The starting design is a nanobody that lies against a mostly helical part of a cyanobacterial histidine kinase.

Target sequence: MIKSDRYHKVVDKRQPKMELEKIKERITLITSKRESLLRLLEQPDLGTLRIDVNQALEELDDLIDEFKRTFPE

Starting design: QVQLQQSGGGLVQAGGSLRLSCAASGRTSSILLVGWFRQAPGKEREFVGGIFWSRGTTTYADSVRGRFTISRDDAKATVYLQMNSLKPEDTAVYYCATVDLLTPPGRIDDYDIWGQGTQVTVSS

Structure prediction before any mutation:
């Protein structure tokens, strides 16, 4: 899977060193959104979007893991 | 914040066509996908189809597949629902809704932001 930079800008775009508190807040939102995407995958009508949603989940998991490695607390 | 403004609905004869618009504004870079829903009187809201924002991949409910087409205009941050070969059974209020990465989840739906709804009436 090609790692996407699309979602990194959600946590880094506004300034060269986004405040840690804002980064943590956005990671918390993304983590809760991950749960919503898992529920969305349970919808029978999702069809071909299921592939894209699964790819988004993988990219979000990579972003969350990168944050945890960078800021272990 | 993302906001959704709908336009397009109206009254049309069976067999006719309409195009609905769903214009997104605000922080649109965090939109993941857009879904179209409809609710007829006395019925539960049902999924019509959707589009994944970054790739443009679409899907459709069986009841509309082959008759409805979803498309996107990136420059305008707008999603369209082209409805062809309309039937009286398509009469409903149509809603667009987004899944947005930075909007907290709502209490009852996986879609975070909803348009105001637009009436489509198909006469026999």
């Amino acid at each position: 899977m090609i790692k996407s930079d699309r979602y990194h800008k959600v946590v880094d775009k506004r300034q060269p060193k986004m405040e840690l508190e804002k980064i943590k807040e956005r990671i918390t939102l993304i983590t809760s959104k991950r749960e919503s995407l898992l529920r969305l995958l349970e919808q029978p009508d999702l069809g071909t979007l299921r592939i894209d949603v699964n790819q988004a989940l993988e990219e979000l998991d990579d972003l969350i893991d990168e944050f945890k490695r960078t800021f272990p607390e | 914040q993302v906001q959704l403004q709908q336009s397009g609905g109206g009254l049309v004869q069976a067999g006719g066509s309409l195009r609905l618009s769903c214009a997104a504004s605000g922080r649109t870079s965090s939109i993941l996908l857009v879904g179209w829903f409809r609710q007829a009187p006395g019925k539960e809201r049902e999924f019509v189809g959707g589009i994944f924002w970054s790739r443009g991949t679409t899907t459709y409910a069986d009841s509309v597949r082959g008759r409805f087409t979803i498309s996107r205009d990136d420059a305008k941050a707008t999603v369209y629902l082209q409805m062809n070969s309309l039937k009286p059974e398509d009469t409903a209020v149509y809603y667009c809704a987004t899944v947005d990465l930075l909007t907290p989840p709502g209490r009852i739906d996986d879609y975070d932001i909803w348009g105001q709804g637009t009436q489509v009436t198909v006469s026999s």

Both chains are numbered sequentially, without an antibody scheme. The binder's CDR3 loop gathers around the target's Lys33, while CDR2 covers the target's Thr48, Leu49 and Asp52. Every structure and outcome here reflects a prediction model's reading of the interface, with nothing measured in a lab. Each trial makes substitutions in the incumbent, the best binder so far.

## Trial 1

What happens on changing leucine 102 to isoleucine and proline 105 to serine? The result is a large predicted loss. Binder Leu102 packs against the target's Val10, Arg26 and Leu29, and Pro105 grazes its Lys33, but the variant cannot be placed reliably. Altered branching or a looser backbone may unsettle CDR3.

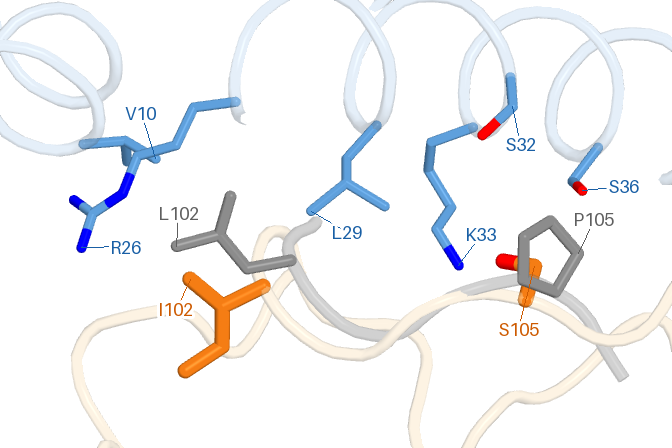
Leucine 102 to isoleucine and proline 105 to serine, overlaid on the incumbent's pose near target Leu29 and Lys33, with old side chains gray, new ones orange and target residues blue. Throughout, dashed lines are the polar contacts of just the one model drawn; some don't hold up in repeat predictions, and the text doesn't count them.

## Trial 2

How do proline 104 to leucine and tyrosine 111 to phenylalanine fare? They rank far worse. The original residues rest on the target's Leu29 and Leu40, respectively. Both replacements are hydrophobic, yet no convincing pose emerges, so the proline's rigidity or the tyrosine's hydroxyl may matter.

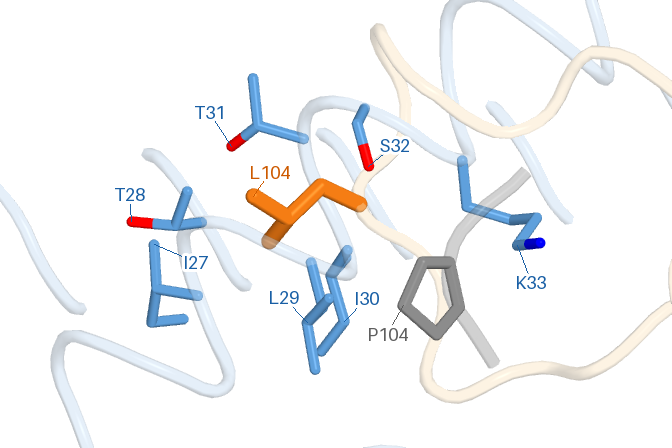
Proline 104 to leucine, overlaid on the incumbent's pose near target Leu29.

## Trial 3

What about threonine 59 to serine with aspartate 112 to lysine? By the model, this variant is much less likely to bind. Its position is uncertain, but serine removes a methyl from a residue touching the target's Leu46 and Leu49, and lysine puts a like charge where Asp112 forms a salt bridge with the target's Lys33.

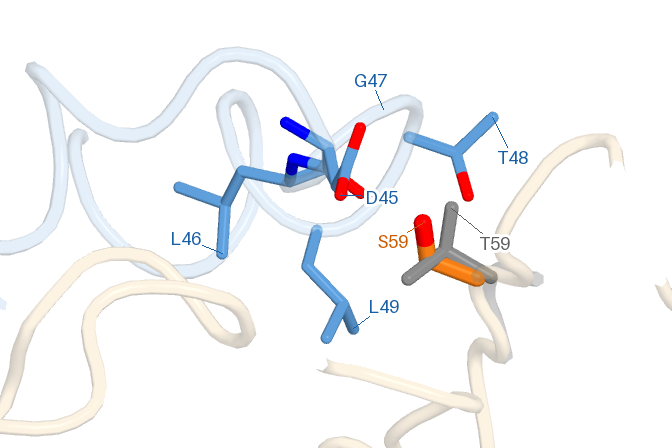
Threonine 59 to serine, overlaid on the incumbent's pose near target Leu46 and Leu49.

## Trial 4

What follows from glycine 50 to tryptophan and threonine 59 to glutamine? The pair is far inferior by the score, with no dependable pose. Binder Gly50 and Thr59 both lie by the target's Leu49, and larger side chains could crowd that patch.

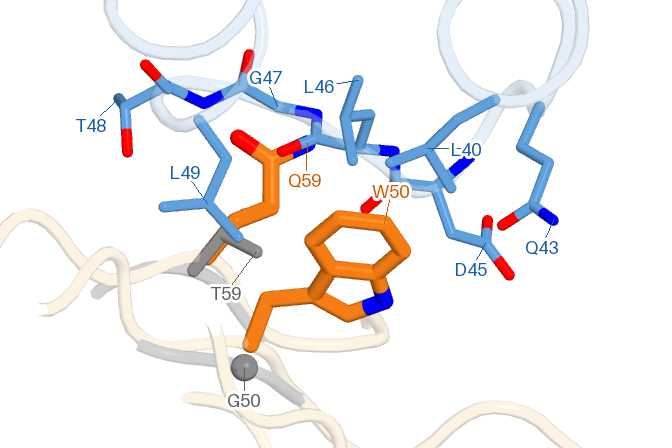
Glycine 50 to tryptophan and threonine 59 to glutamine, overlaid on the incumbent's pose near target Leu46 and Leu49.

## Trial 5

How does the design respond to threonine 103 to isoleucine and aspartate 110 to valine? It ranks better and becomes the incumbent, carrying both forward. Binder Ile103 keeps the backbone hydrogen bond to the target's Lys33. Val110 gives up a salt bridge with the target's Arg39 but packs against both Arg39 and Leu40.

Nearby, binder Gly106 gains a backbone hydrogen bond to that arginine, and Pro105 settles against the lysine. These additions may outweigh the lost charge pair, though neither substitution can be credited alone.

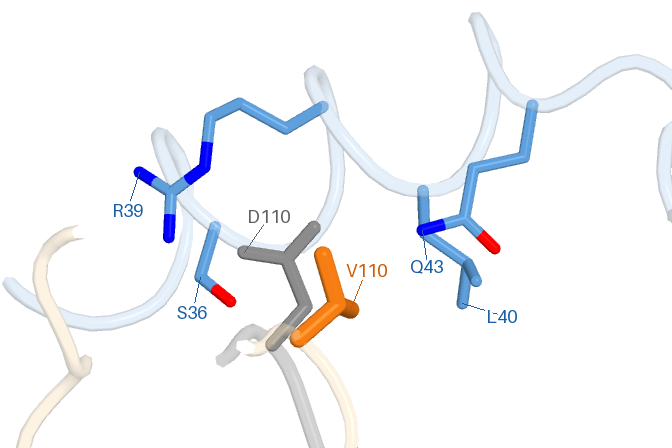
Aspartate 110 to valine, beside target Arg39 and Leu40.

## Trial 6

Where do leucine 102 to isoleucine and aspartate 112 to glutamate lead? They bring a steep predicted loss. No reliable pose remains, although both preserve the chemistry facing the target's Leu29 and Lys33. Shape or reach may matter as much as residue class.

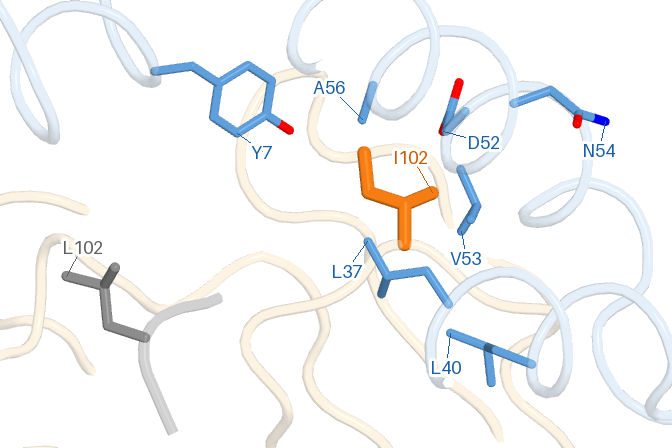
Leucine 102 to isoleucine, overlaid on the incumbent's pose, with target Tyr7, Leu37 and Val53.

## Trial 7

What comes of serine 29 to aspartate and phenylalanine 52 to aspartate? The variant ranks worse. Binder position 29, in CDR1, only brushes the target either way. The binder's new Asp52 forms a salt bridge with the target's Arg6, but loses the ring's packing on target Val53 and sits close to the target's own Asp52. Repulsion there may outweigh the bridge.

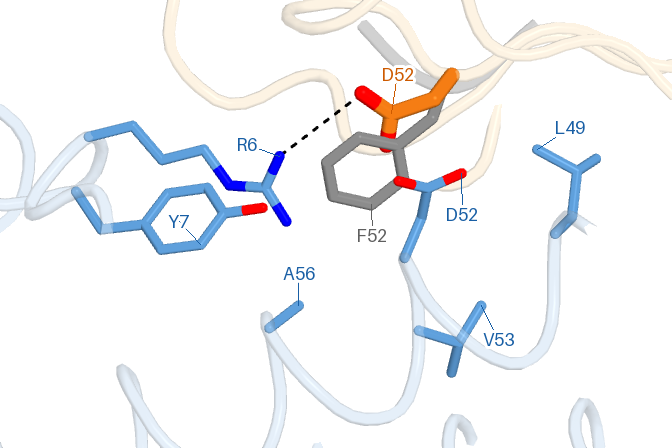
Phenylalanine 52 to aspartate, with target Arg6, Asp52 and Val53.

## Trial 8

What is the effect of aspartate 100 to glutamate and aspartate 112 to leucine? Binding becomes far less likely, by the model. Both aspartates hold the target's Lys33, Asp100 through a backbone hydrogen bond and Asp112 through charge. Leucine cannot form a salt bridge, which may help explain why the variant finds no settled pose.

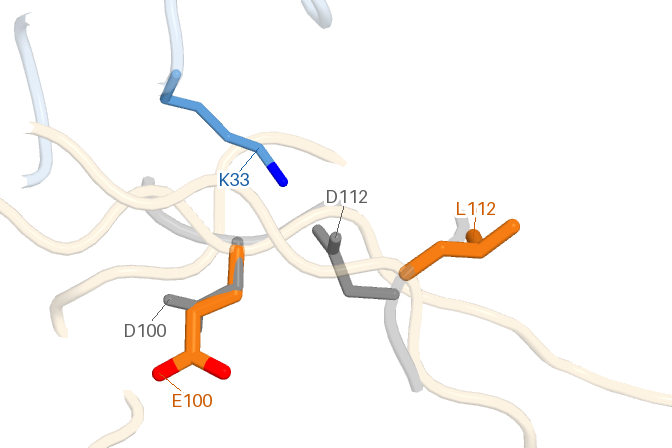
Aspartate 100 to glutamate and aspartate 112 to leucine, overlaid on the incumbent's pose at target Lys33.

## Trial 9

How about serine 54 to methionine with aspartate 112 to glutamate? This design is far inferior by the score and cannot be placed with confidence. Binder Ser54 only skims the target's Arg6 and Tyr7. Glutamate recurs from trial 6, suggesting that the bridge to target Lys33 needs aspartate's shorter reach, though it is never tested alone.

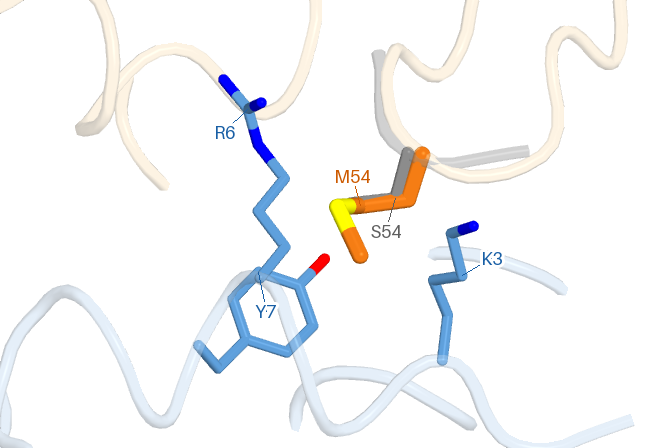
Serine 54 to methionine, overlaid on the incumbent's pose near target Arg6 and Tyr7.

## Trial 10

What do aspartate 100 to proline and leucine 102 to proline do? They rank much worse, leaving the pose unresolved. Proline restricts the backbone and lacks an amide hydrogen, so two of them could distort the CDR3 stretch that meets the target's Lys33 and Leu29.

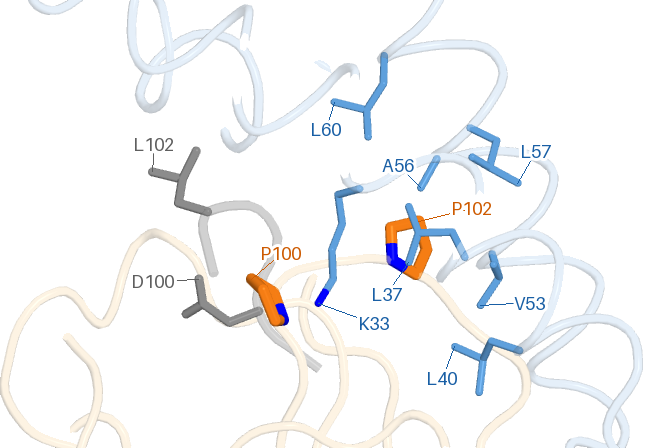
Aspartate 100 to proline and leucine 102 to proline, overlaid on the incumbent's pose, with target Lys33 and Leu37.

## Trial 11

What results from phenylalanine 52 to glycine and arginine 55 to asparagine? There is a predicted gain, and both enter the new incumbent. Binder Gly52 makes little contact, while Asn55 replaces a salt bridge to the target's Asp52 with a hydrogen bond.

In CDR1, binder Leu32 leaves the target's Tyr7 and packs against its Asp52, Val53 and Ala56, much of the surface the phenylalanine covered. Removing the ring plausibly makes room for this, although the substitutions are not separated. The improvement comes despite binder Thr57 losing its hydrogen bond to target Asp52, and Leu101 its contact with target Leu60.

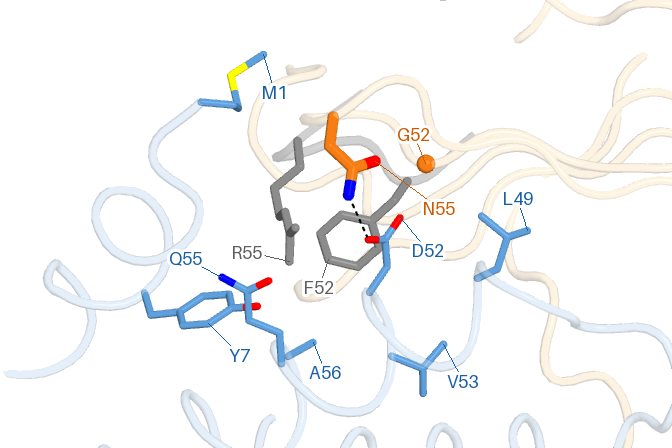
Phenylalanine 52 to glycine and arginine 55 to asparagine, near target Asp52 and Val53.

## Trial 12

How do glycine 50 to alanine and tyrosine 111 to phenylalanine compare? They rank far below the incumbent. Alanine, like glycine, just grazes the target's Leu49. Binder Tyr111 packs on the target's Leu40 and by now hydrogen-bonds to its Gln43, whereas phenylalanine holds neither contact. The hydroxyl may anchor the ring, but binder Thr58 also loses its backbone bond to target Thr48, so the alanine could share responsibility.

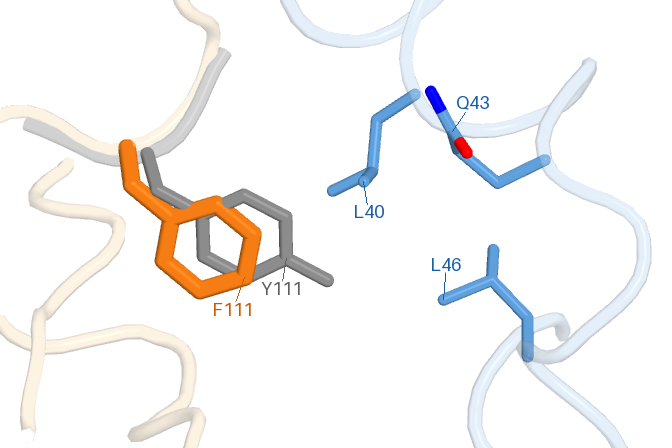
Tyrosine 111 to phenylalanine, with target Leu40 and Gln43.

## Trial 13

What happens with glycine 50 to tyrosine and serine 54 to tyrosine? The predicted loss is large, and no trustworthy pose appears. Binder Ser54 has no stable contact to lose. Every enlargement of Gly50 has accompanied a sharp fall, hinting at little room near the target's Leu49.

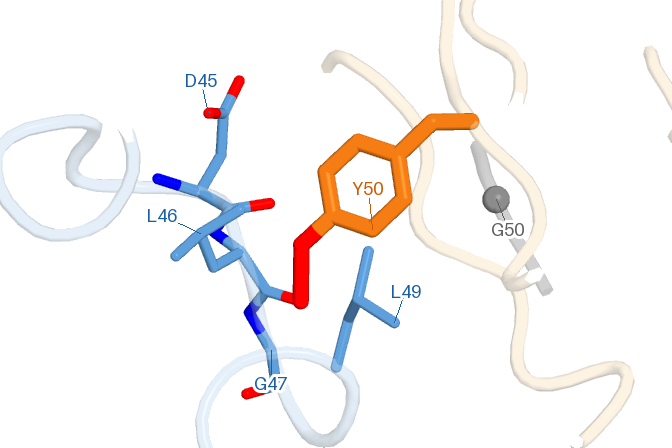
Glycine 50 to tyrosine, overlaid on the incumbent's pose near target Leu46 and Leu49.

## Trial 14

What about leucine 32 to glutamate and proline 105 to tyrosine? The model finds the variant much less likely to bind and cannot position it. Glutamate would bring negative charge against the target's Asp52 and nonpolar Val53. Tyrosine would replace a compact ring fitted against the target's Ser32, Lys33 and Ser36. Either could be disruptive.

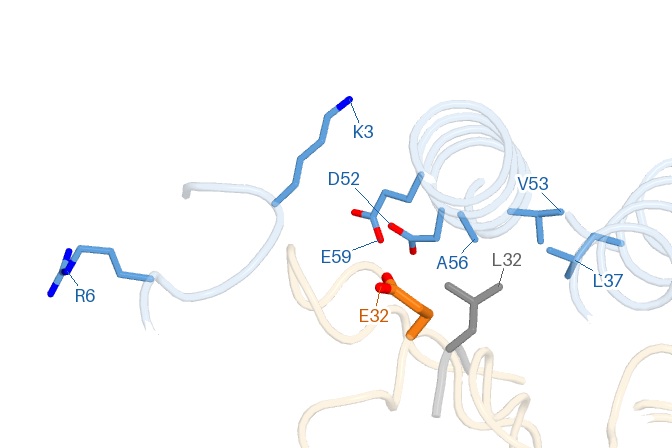
Leucine 32 to glutamate, overlaid on the incumbent's pose near target Asp52, Val53 and Ala56.

## Trial 15

Where do leucine 102 to tyrosine and arginine 107 to glycine leave the design? It is inferior by the score. Binder Leu102 now only brushes the target's Arg26 and Leu29, and tyrosine makes no lasting contact. Gly107 gains a backbone hydrogen bond to the target's Arg39. These small shifts do not clearly explain the decline.

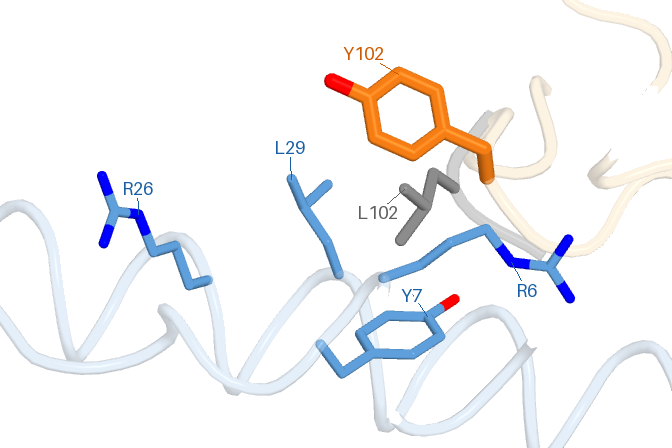
Leucine 102 to tyrosine, with target Arg26 and Leu29.

## Trial 16

How do leucine 32 to phenylalanine and serine 54 to aspartate perform? They rank far worse. Binder Phe32 keeps leucine's contacts and adds the target's Arg6 and Leu37, while Asp54 gains a salt bridge to its Lys9. However, binder Leu33 comes off target Leu49, and Pro105 off target Lys33. The new contacts may come at the expense of the overall fit.

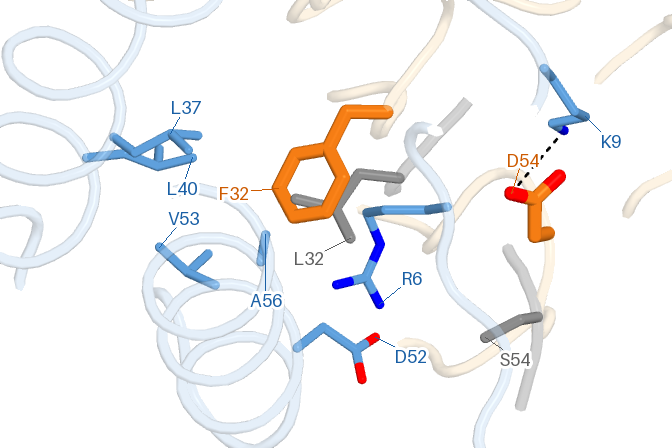
Leucine 32 to phenylalanine and serine 54 to aspartate, with target Arg6, Lys9 and Val53.

## What this target wants

The best design comes from trial 11, combining Gly52 and Asn55 with the earlier Ile103 and Val110. It ranks far better than the start, and its interface is confidently predicted.

Final design: QVQLQQSGGGLVQAGGSLRLSCAASGRTSSILLVGWFRQAPGKEREFVGGIGWSNGTTTYADSVRGRFTISRDDAKATVYLQMNSLKPEDTAVYYCATVDLLIPPGRIDVYDIWGQGTQVTVSS

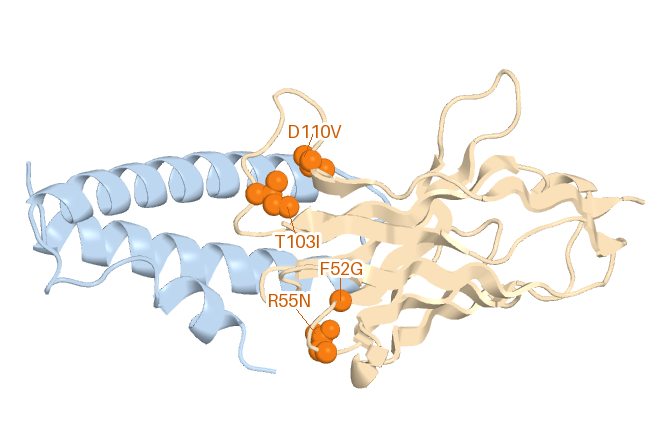
The whole final complex, with the target pale blue, the binder pale orange and side chains that differ from the start as orange spheres.

The predictions favor a CDR3 that surrounds the target's Lys33, with a salt bridge from Asp112, backbone hydrogen bonds from Asp100 and Ile103, and packing from Pro105. Binder Pro104 covers target Leu29, and Leu101 meets target Tyr7 and Ala56. Around the target's Arg39, Leu40 and Gln43, they favor nonpolar Val110 and Tyr111 with its hydroxyl.

Across the rest of the site, the model prefers modest side chains: binder Leu32 on target Val53 and Ala56, glycines at 50 and 52, and neutral Asn55 bonding to target Asp52. Binder Thr57, Thr58 and Thr59, with Leu33 and framework Phe47, cover the target from Asp45 to Leu49.

The predictions argue against replacing binder Asp112, Tyr111 or Leu102, even conservatively, against enlarging Gly50 or Leu32, and against acids facing the target's Asp52. Because substitutions always come in pairs, these preferences are inferences. An added salt bridge is no guarantee of progress, and both improvements give one up while packing shifts around it.